# Changing a minibinder against a DUF4136 domain-containing protein

Target, a DUF4136 domain-containing protein: MKRTLPLLFACAIFPLQAWSALEVGQFTLGMPKAQVLAILQQQFGEVEHFTGYHYQVPTEFYQGTNPKGDYSLGGVPVSQVKASFNDADQLRQVEVRLDTIDEARVQQLLPMTKQAKRVPNTGGRLEAFSAEGELVYWVSKDWDWTVVTIADKASSAGNIKARAKSDEKFAQLNRKFDKLIETAKAVEGKGAP

Starting minibinder: MSAEERQAAADEIMATLAAITREMDGFLDDLERQGADPVDVRNFARTLTAKQQEIRDTVKRIL

In silico complex, binder last:
């Protein structure tokens, strides 16, 4: 019994290593606030501080926009970083804006985004919610850029709920427009030979 | 359809469009007030305004 412990140690090692792998560029959840702000200051020069609401959830974040030099992730320019912290001054959420709309390239650079699924009726937004390591991440696509966010699952619950409520309101409006399009096209068809 | 029937149908479609547009404008304003992600707001606005324009274009073809 005493001499058979090596196998048990090997099995325990793999799960622990998986928890430390999730990051976006220089940023990993749990980093000290001072370290994160130093990176933002170095890359962007000016660090903006905002207090307010994000989807009706009280939110405070620090932001760098339009970096002073070449700030990139795998050759893709990073034009903005937003960071939020918990009460212990540790990074709880980071949002990185990549100047690309190439979804496949983002998935190659950030393999965790391959788990993201298209949210219906949102015009192309991708989301993934992983239970591993208490992390939640999502990918939002815009005409000009892709935004990748990783966040602590517990601290994101209010945002997830508020975002789902907004998605449902959008879906309702989207259905109303679609119904009117169908009506208009049916009328058009009646007037054509 | 007679010209009169086409005009009446177009008027009804445009009245409905105006009502939905008011709902859309209120929704987008509420999102901005509550601090929704700018990417979400832009994607929602782009999608809805494209459909709004499709309805306008279709009404032009009805008349």
């Amino acid at each position: 019994m005493k001499r058979t412990l090596p196998l048990l140690f090997a099995c325990a090692i793999f799960p622990l290593q998986a928890w430390s792998a999730l990051e976006v560029g220089q940023f990993t959840l749990g980093m000290p606030k001072a370290q994160v702000l130093a990176i933002l200051q170095q890359q962007f020069g000016e660090v903006e501080h905002f207090t307010g609401y994000h989807y009706q959830v009280p939110t405070e974040f620090y932001q760098g926009t339009n970096p002073k030099g070449d700030y990139s992730l795998g050759g893709v320019p990073v034009s903005q970083v937003k960071a939020s912290f918990n009460d212990a001054d540790q990074l709880r959420q980071v949002e990185v804006r990549l100047d690309t709309i190439d979804e496949a390239r983002v998935q190659q650079l950030l393999p965790m985004t391959k788990q993201a699924k298209r949210v219906p009726n949102t015009g192309g937004r991708l989301e993934a919610f992983s239970a591993e390591g208490e992390l939640v991440y999502w990918v939002s696509k815009d005409w000009d850029w892709t935004v990748v966010t990783i966040a602590d699952k517990a601290s994101s619950a209010g945002n997830i709920k508020a975002r789902a409520k907004s998605d449902e309101k959008f879906a309702q409006l989207n259905r109303k427009f679609d119904k009117l399009i169908e009506t208009a096209k049916a009328v058009e068809g009646k007037g054509a030979p | 359809m007679s010209a009169e029937e086409r005009q009446a149908a177009a008027d009804e479609i445009m009245a409905t469009l105006a009502a939905i547009t008011r709902e859309m404008d209120g929704f987008l304003d509420d999102l901005e007030r509550q601090g929704a992600d700018p990417v979400d707001v832009r994607n929602f606005a782009r999608t809805l305004t494209a459909k709004q324009q499709e309805i306008r274009d279709t009404v032009k073809r009805i008349l």

All structures and binding outcomes here come from computation, and none is measured.

## Along the target's long helix

Step 1 makes I13→E + R46→K in the binder, and predicted binding is about unchanged. In the first helix, E13 gives up target V187 but reaches T183 and hydrogen-bonds to the A184 backbone, perhaps an even trade. In the second helix, K46 meets target W143 as arginine does. The starting design remains the baseline.

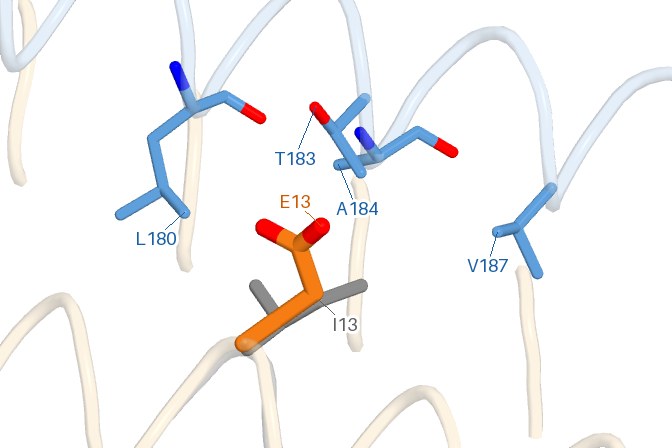
Binder I13→E, old side chain gray and new orange, with target L180, T183, A184 and V187 in blue. In every panel, a dashed line is a polar contact in that particular model; the description keeps to bonds found in a majority of the models.

Step 2, L17→K + F44→Y, is favored by the calculation and becomes the baseline. Binder Y44 keeps its ring against target F170, exchanges T122 for S166, and hydrogen-bonds to the side chain and backbone of D167. Binder K17 leaves target F177 and only grazes L180. The new hydroxyl is the likelier source of the gain, though neither change is tested alone.

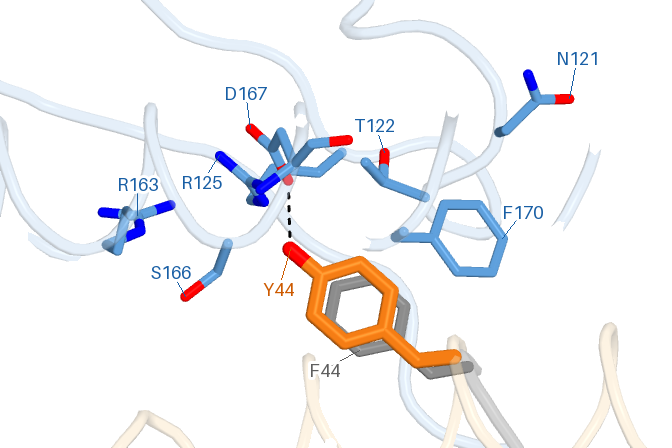
Binder F44→Y among target T122, S166, D167 and F170.

Step 3 tries L48→D + I62→Y, which is predicted to diminish binding. Binder L48 lies against target F170, L173 and F177, whereas D48 retains only F177. Binder Y62 also loses target A184. Placing a carboxylate on such a hydrophobic patch is probably costly.

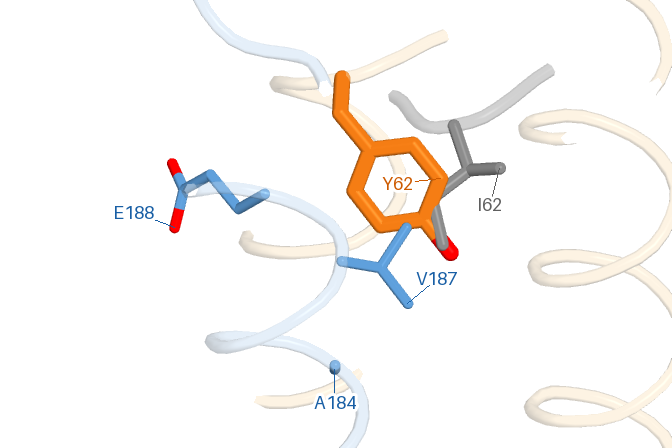
Binder I62→Y beside target A184, V187 and E188.

In step 4, R46→V + I55→M is disfavored. Binder V46 loses a faint contact with target W143, while M55 keeps target L180 and I181 but misses F177. Branched isoleucine may fill this space better than flexible methionine.

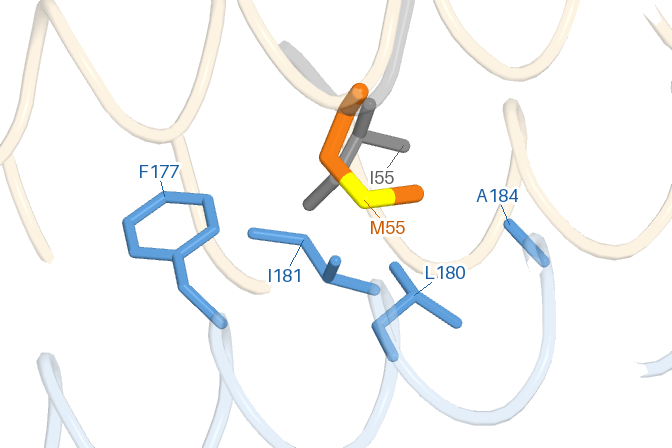
Binder I55→M with target F177, L180, I181 and A184.

Step 5 pairs K17→R + Y44→L, and predicted binding falls. Either residue at binder position 17 merely brushes target L180. Binder L44 still reaches target F170 but loses S166 and cannot hydrogen-bond to D167, which seems the more likely cause.

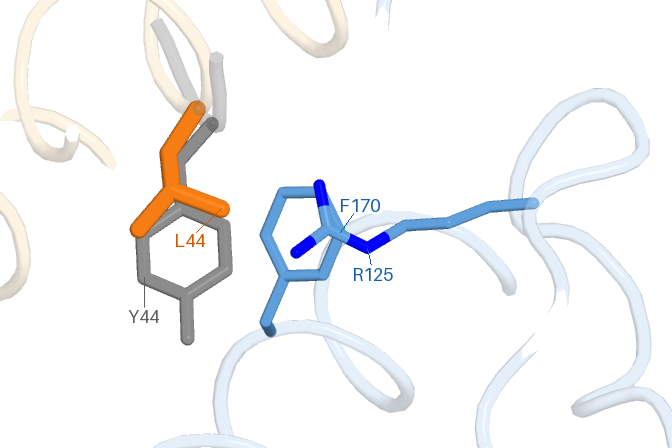
Binder Y44→L near target R125 and F170, with the old binder overlaid on the new pose.

For step 6, F27→L + K51→A, the calculation again prefers the baseline. Binder L27 no longer reaches target S166. Binder A51 keeps target F177 but forfeits the hydrogen bond to N174, the salt bridge to D178 and contact with I181. Either shortened side chain could account for the decline.

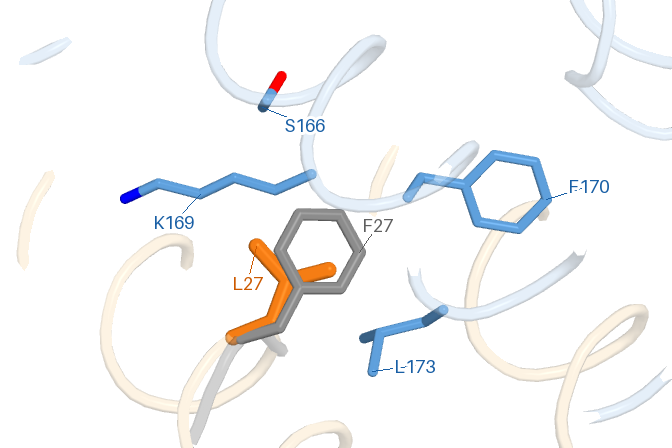
Binder F27→L against target S166, K169, F170 and L173.

Step 7, R46→I + K51→E, is predicted to diminish binding. Binder I46 finds no lasting partner. Binder E51 still lies along target N174, F177 and I181, but loses the hydrogen bond and puts a negative charge beside D178. Repulsion in place of a salt bridge plausibly contributes.

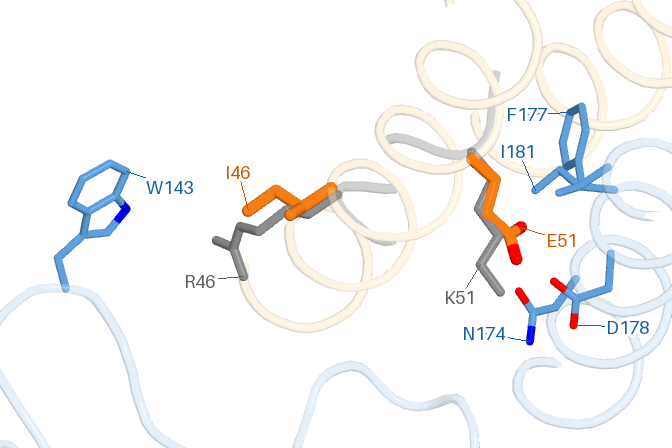
Binder R46→I + K51→E with target W143, N174, F177, D178 and I181.

## The target's strands and the ends of the binder's second helix

Step 8 introduces V39→I + R61→K, which is predicted to boost binding, and both changes join the baseline. Binder I39 keeps target D142 and extends to V147 on a strand, while binder R42 gains contact with target W143. Binder K61 stays against target E188 without the salt bridge. The added nonpolar reach at position 39 is a reasonable explanation, but the step does not isolate it.

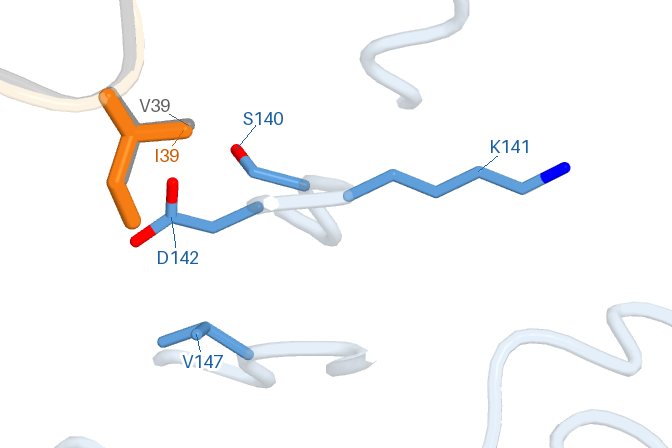
Binder V39→I beside target S140, K141, D142 and V147.

Step 9, T58→I + K61→R, is disfavored by the calculation. Binder I58 meets target A184, K185 and E188 just as threonine does, and binder R61 recovers the salt bridge to E188. The only visible loss is between binder I62 and target A184, so the contacts do not explain this result well.

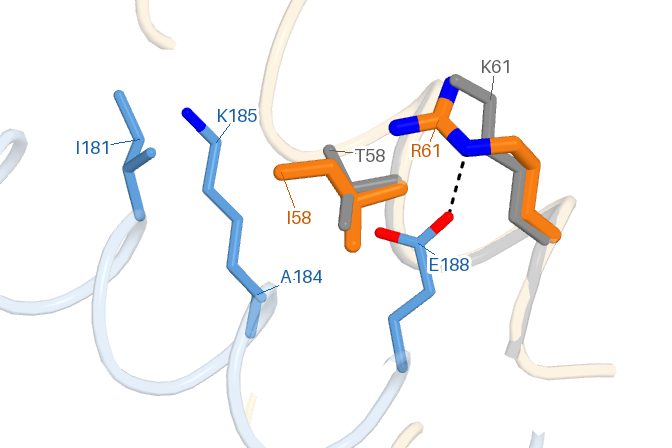
Binder T58→I + K61→R along target I181, A184, K185 and E188.

With D40→T + Y44→M in step 10, predicted binding drops sharply. Binder D40 forms salt bridges with target R125 and R163, which neutral threonine cannot replace. Binder M44 retains target F170 but lacks the tyrosine's contact with T122 and its hydrogen bonds, which in this baseline reach both S166 and D167. Removing neighboring polar anchors together may explain the size of the drop.

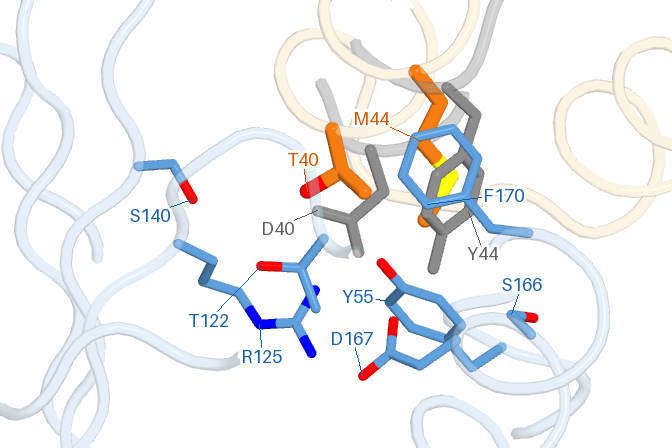
Binder D40→T + Y44→M among target T122, R125, S166, D167 and F170.

Step 11 makes L31→M + E54→R and is disfavored. Binder M31 touches target S166 as leucine does, though binder Y44 loses its hydrogen bond to that serine. Binder R54 keeps target I181 but turns a salt bridge with K185 into a meeting of positive charges, a likely penalty.

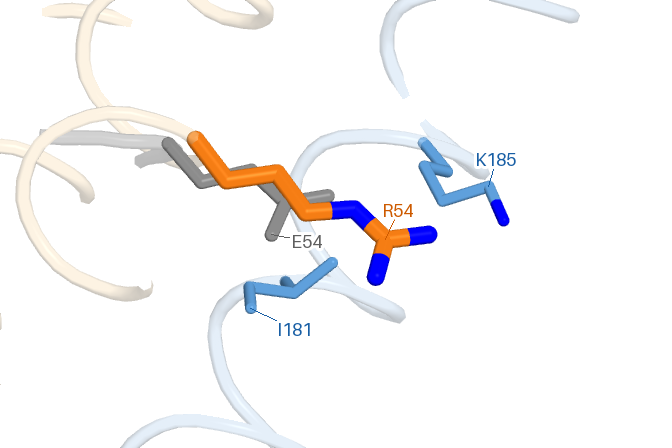
Binder E54→R next to target I181 and K185.

Step 12, R46→Q + I55→M, is strongly disfavored. Binder Q46 gains a hydrogen bond to target W143, but binder R42 loses that tryptophan and binder I39 loses target D142. As in step 4, binder M55 misses target F177. The repeat suggests that isoleucine suits position 55, although the contacts do not settle why this decline is larger.

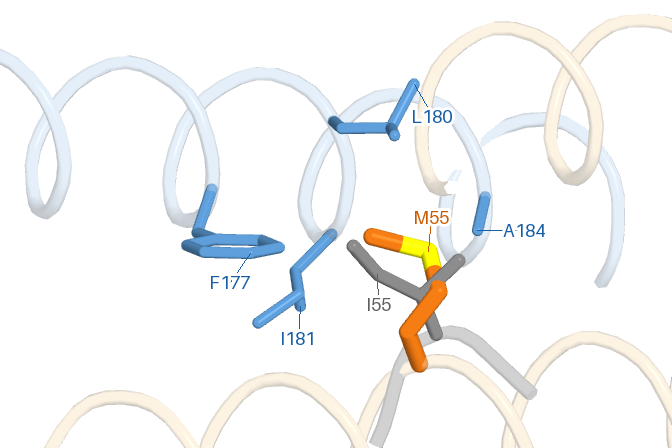
Binder I55→M facing target F177, L180, I181 and A184.

## The binder's connecting loop and its flanking helices

In step 13, D37→R + I39→T is predicted to diminish binding greatly. In the binder's loop, R37 forms a salt bridge with target E95 but sits near positive R163, formerly the aspartate's partner. Binder T39 leaves target D142 and V147 and only skims K141. The new charge pair apparently cannot offset these disruptions.

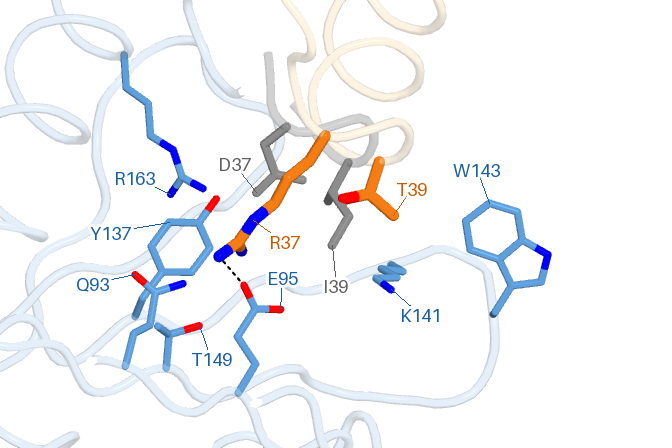
Binder D37→R + I39→T near target E95, K141 and R163.

Step 14 tries I20→V + F27→L, which the calculation disfavors. Binder V20 preserves contact with target K176 and F177, while binder L27 loses target S166 and F170. Together with step 6, this suggests that the broad phenylalanine ring covers this stretch of helix better than leucine.

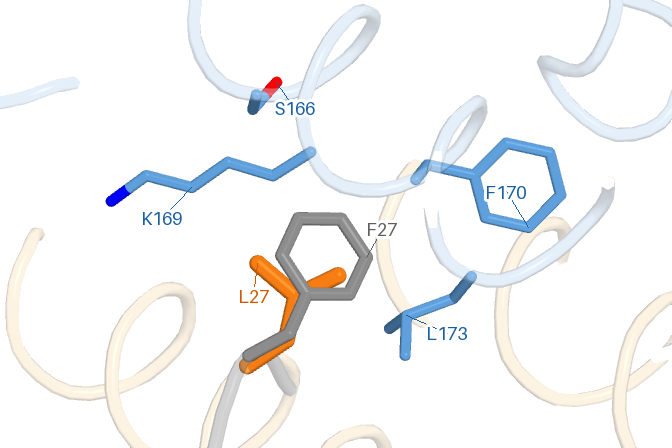
Binder F27→L alongside target S166, K169, F170 and L173.

Step 15, L31→V + K51→E, brings a large fall in predicted binding. The shorter binder V31 hardly reaches target S166, and binder E51 again faces the like charge of target D178, this time losing N174 entirely. Binder D40, N43 and Y44 also lose polar links to target R163, K141 and S166, respectively. That wider loosening may be why the effect is so large.

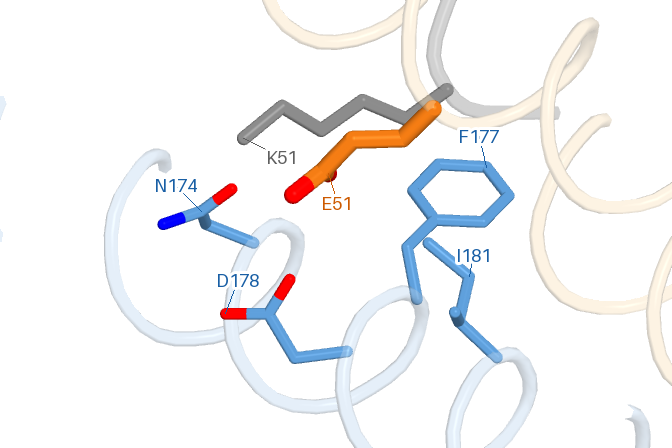
Binder K51→E with target N174, F177, D178 and I181.

Step 16 combines A36→L + I39→R and is heavily disfavored. Binder L36 rests on target Y55 as alanine does, but binder R39 loses target D142 and makes only glancing contact with S140, W145 and V147. The salt bridge from binder D37 to target R163 disappears, as does the hydrogen bond from binder N43 to the target K141 backbone. A long, charged side chain probably fits poorly at position 39.

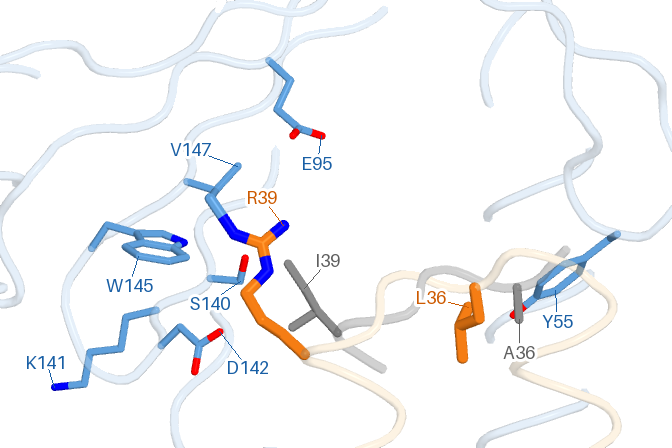
Binder A36→L + I39→R among target Y55, S140, D142, W145 and V147.

In step 17, M1→E + Y44→R is predicted to diminish binding substantially. Binder E1 keeps target K190 but loses V187. Binder R44 stays on target F170 and forms a salt bridge with D167, yet the tyrosine's hydrogen bonds vanish, and binder D37 and D40 both lose their salt bridges to target R163. An extra positive charge may upset that network.

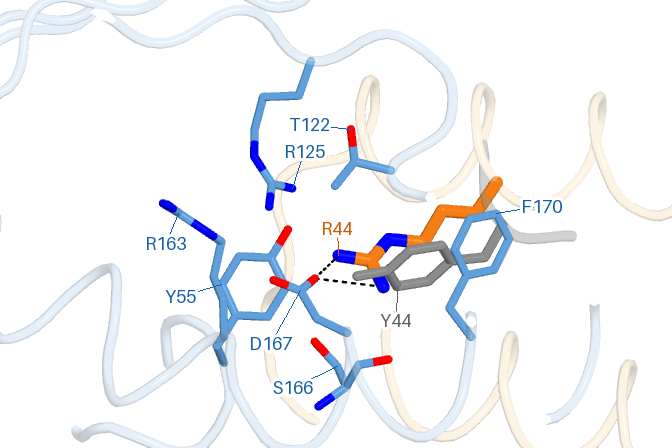
Binder Y44→R surrounded by target R125, R163, S166, D167 and F170.

## The interface as a whole

The best design is the baseline from step 8, carrying L17→K + V39→I + F44→Y + R61→K. The calculation strongly favors it over the start and models its interface with confidence.

Its sequence: MSAEERQAAADEIMATKAAITREMDGFLDDLERQGADPIDVRNYARTLTAKQQEIRDTVKKIL

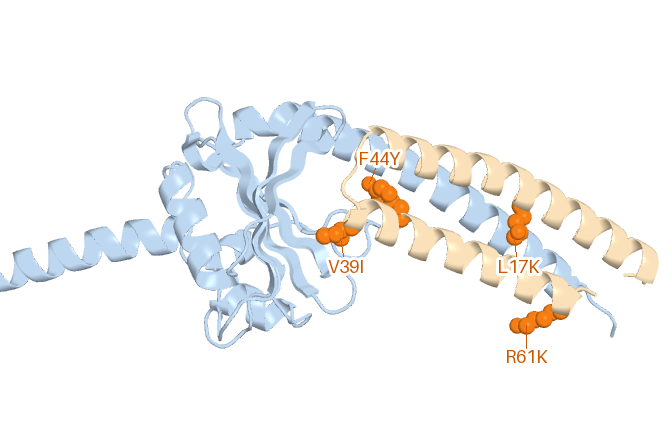
The whole complex, with the target pale blue, the binder pale orange and side chains that differ from the start as orange spheres.

The predictions favor a binder that covers the hydrophobic face of the target's long helix, formed by F170, L173, F177, L180 and I181. Because changes always come in pairs, preferences at single positions are inferences. On that face they point to an aromatic ring at binder position 27, leucine at 48 and isoleucine at 55. Position 44 appears best served by tyrosine, which both covers target F170 and hydrogen-bonds to S166 and D167. At binder position 39, a nonpolar side chain long enough to reach target V147 seems preferred.

Around this core, the predictions favor complementary charges: acidic binder D37 and D40 toward the target's R125 and R163 patch, binder K51 toward target D178, and binder E54 toward target K185. They weigh against removing or reversing those charges, putting an acid at binder position 48, using threonine or arginine at 39, or replacing Y44 with leucine, methionine or arginine. A new salt bridge or hydrogen bond is no guarantee of better predicted binding, especially when existing contacts are lost with it.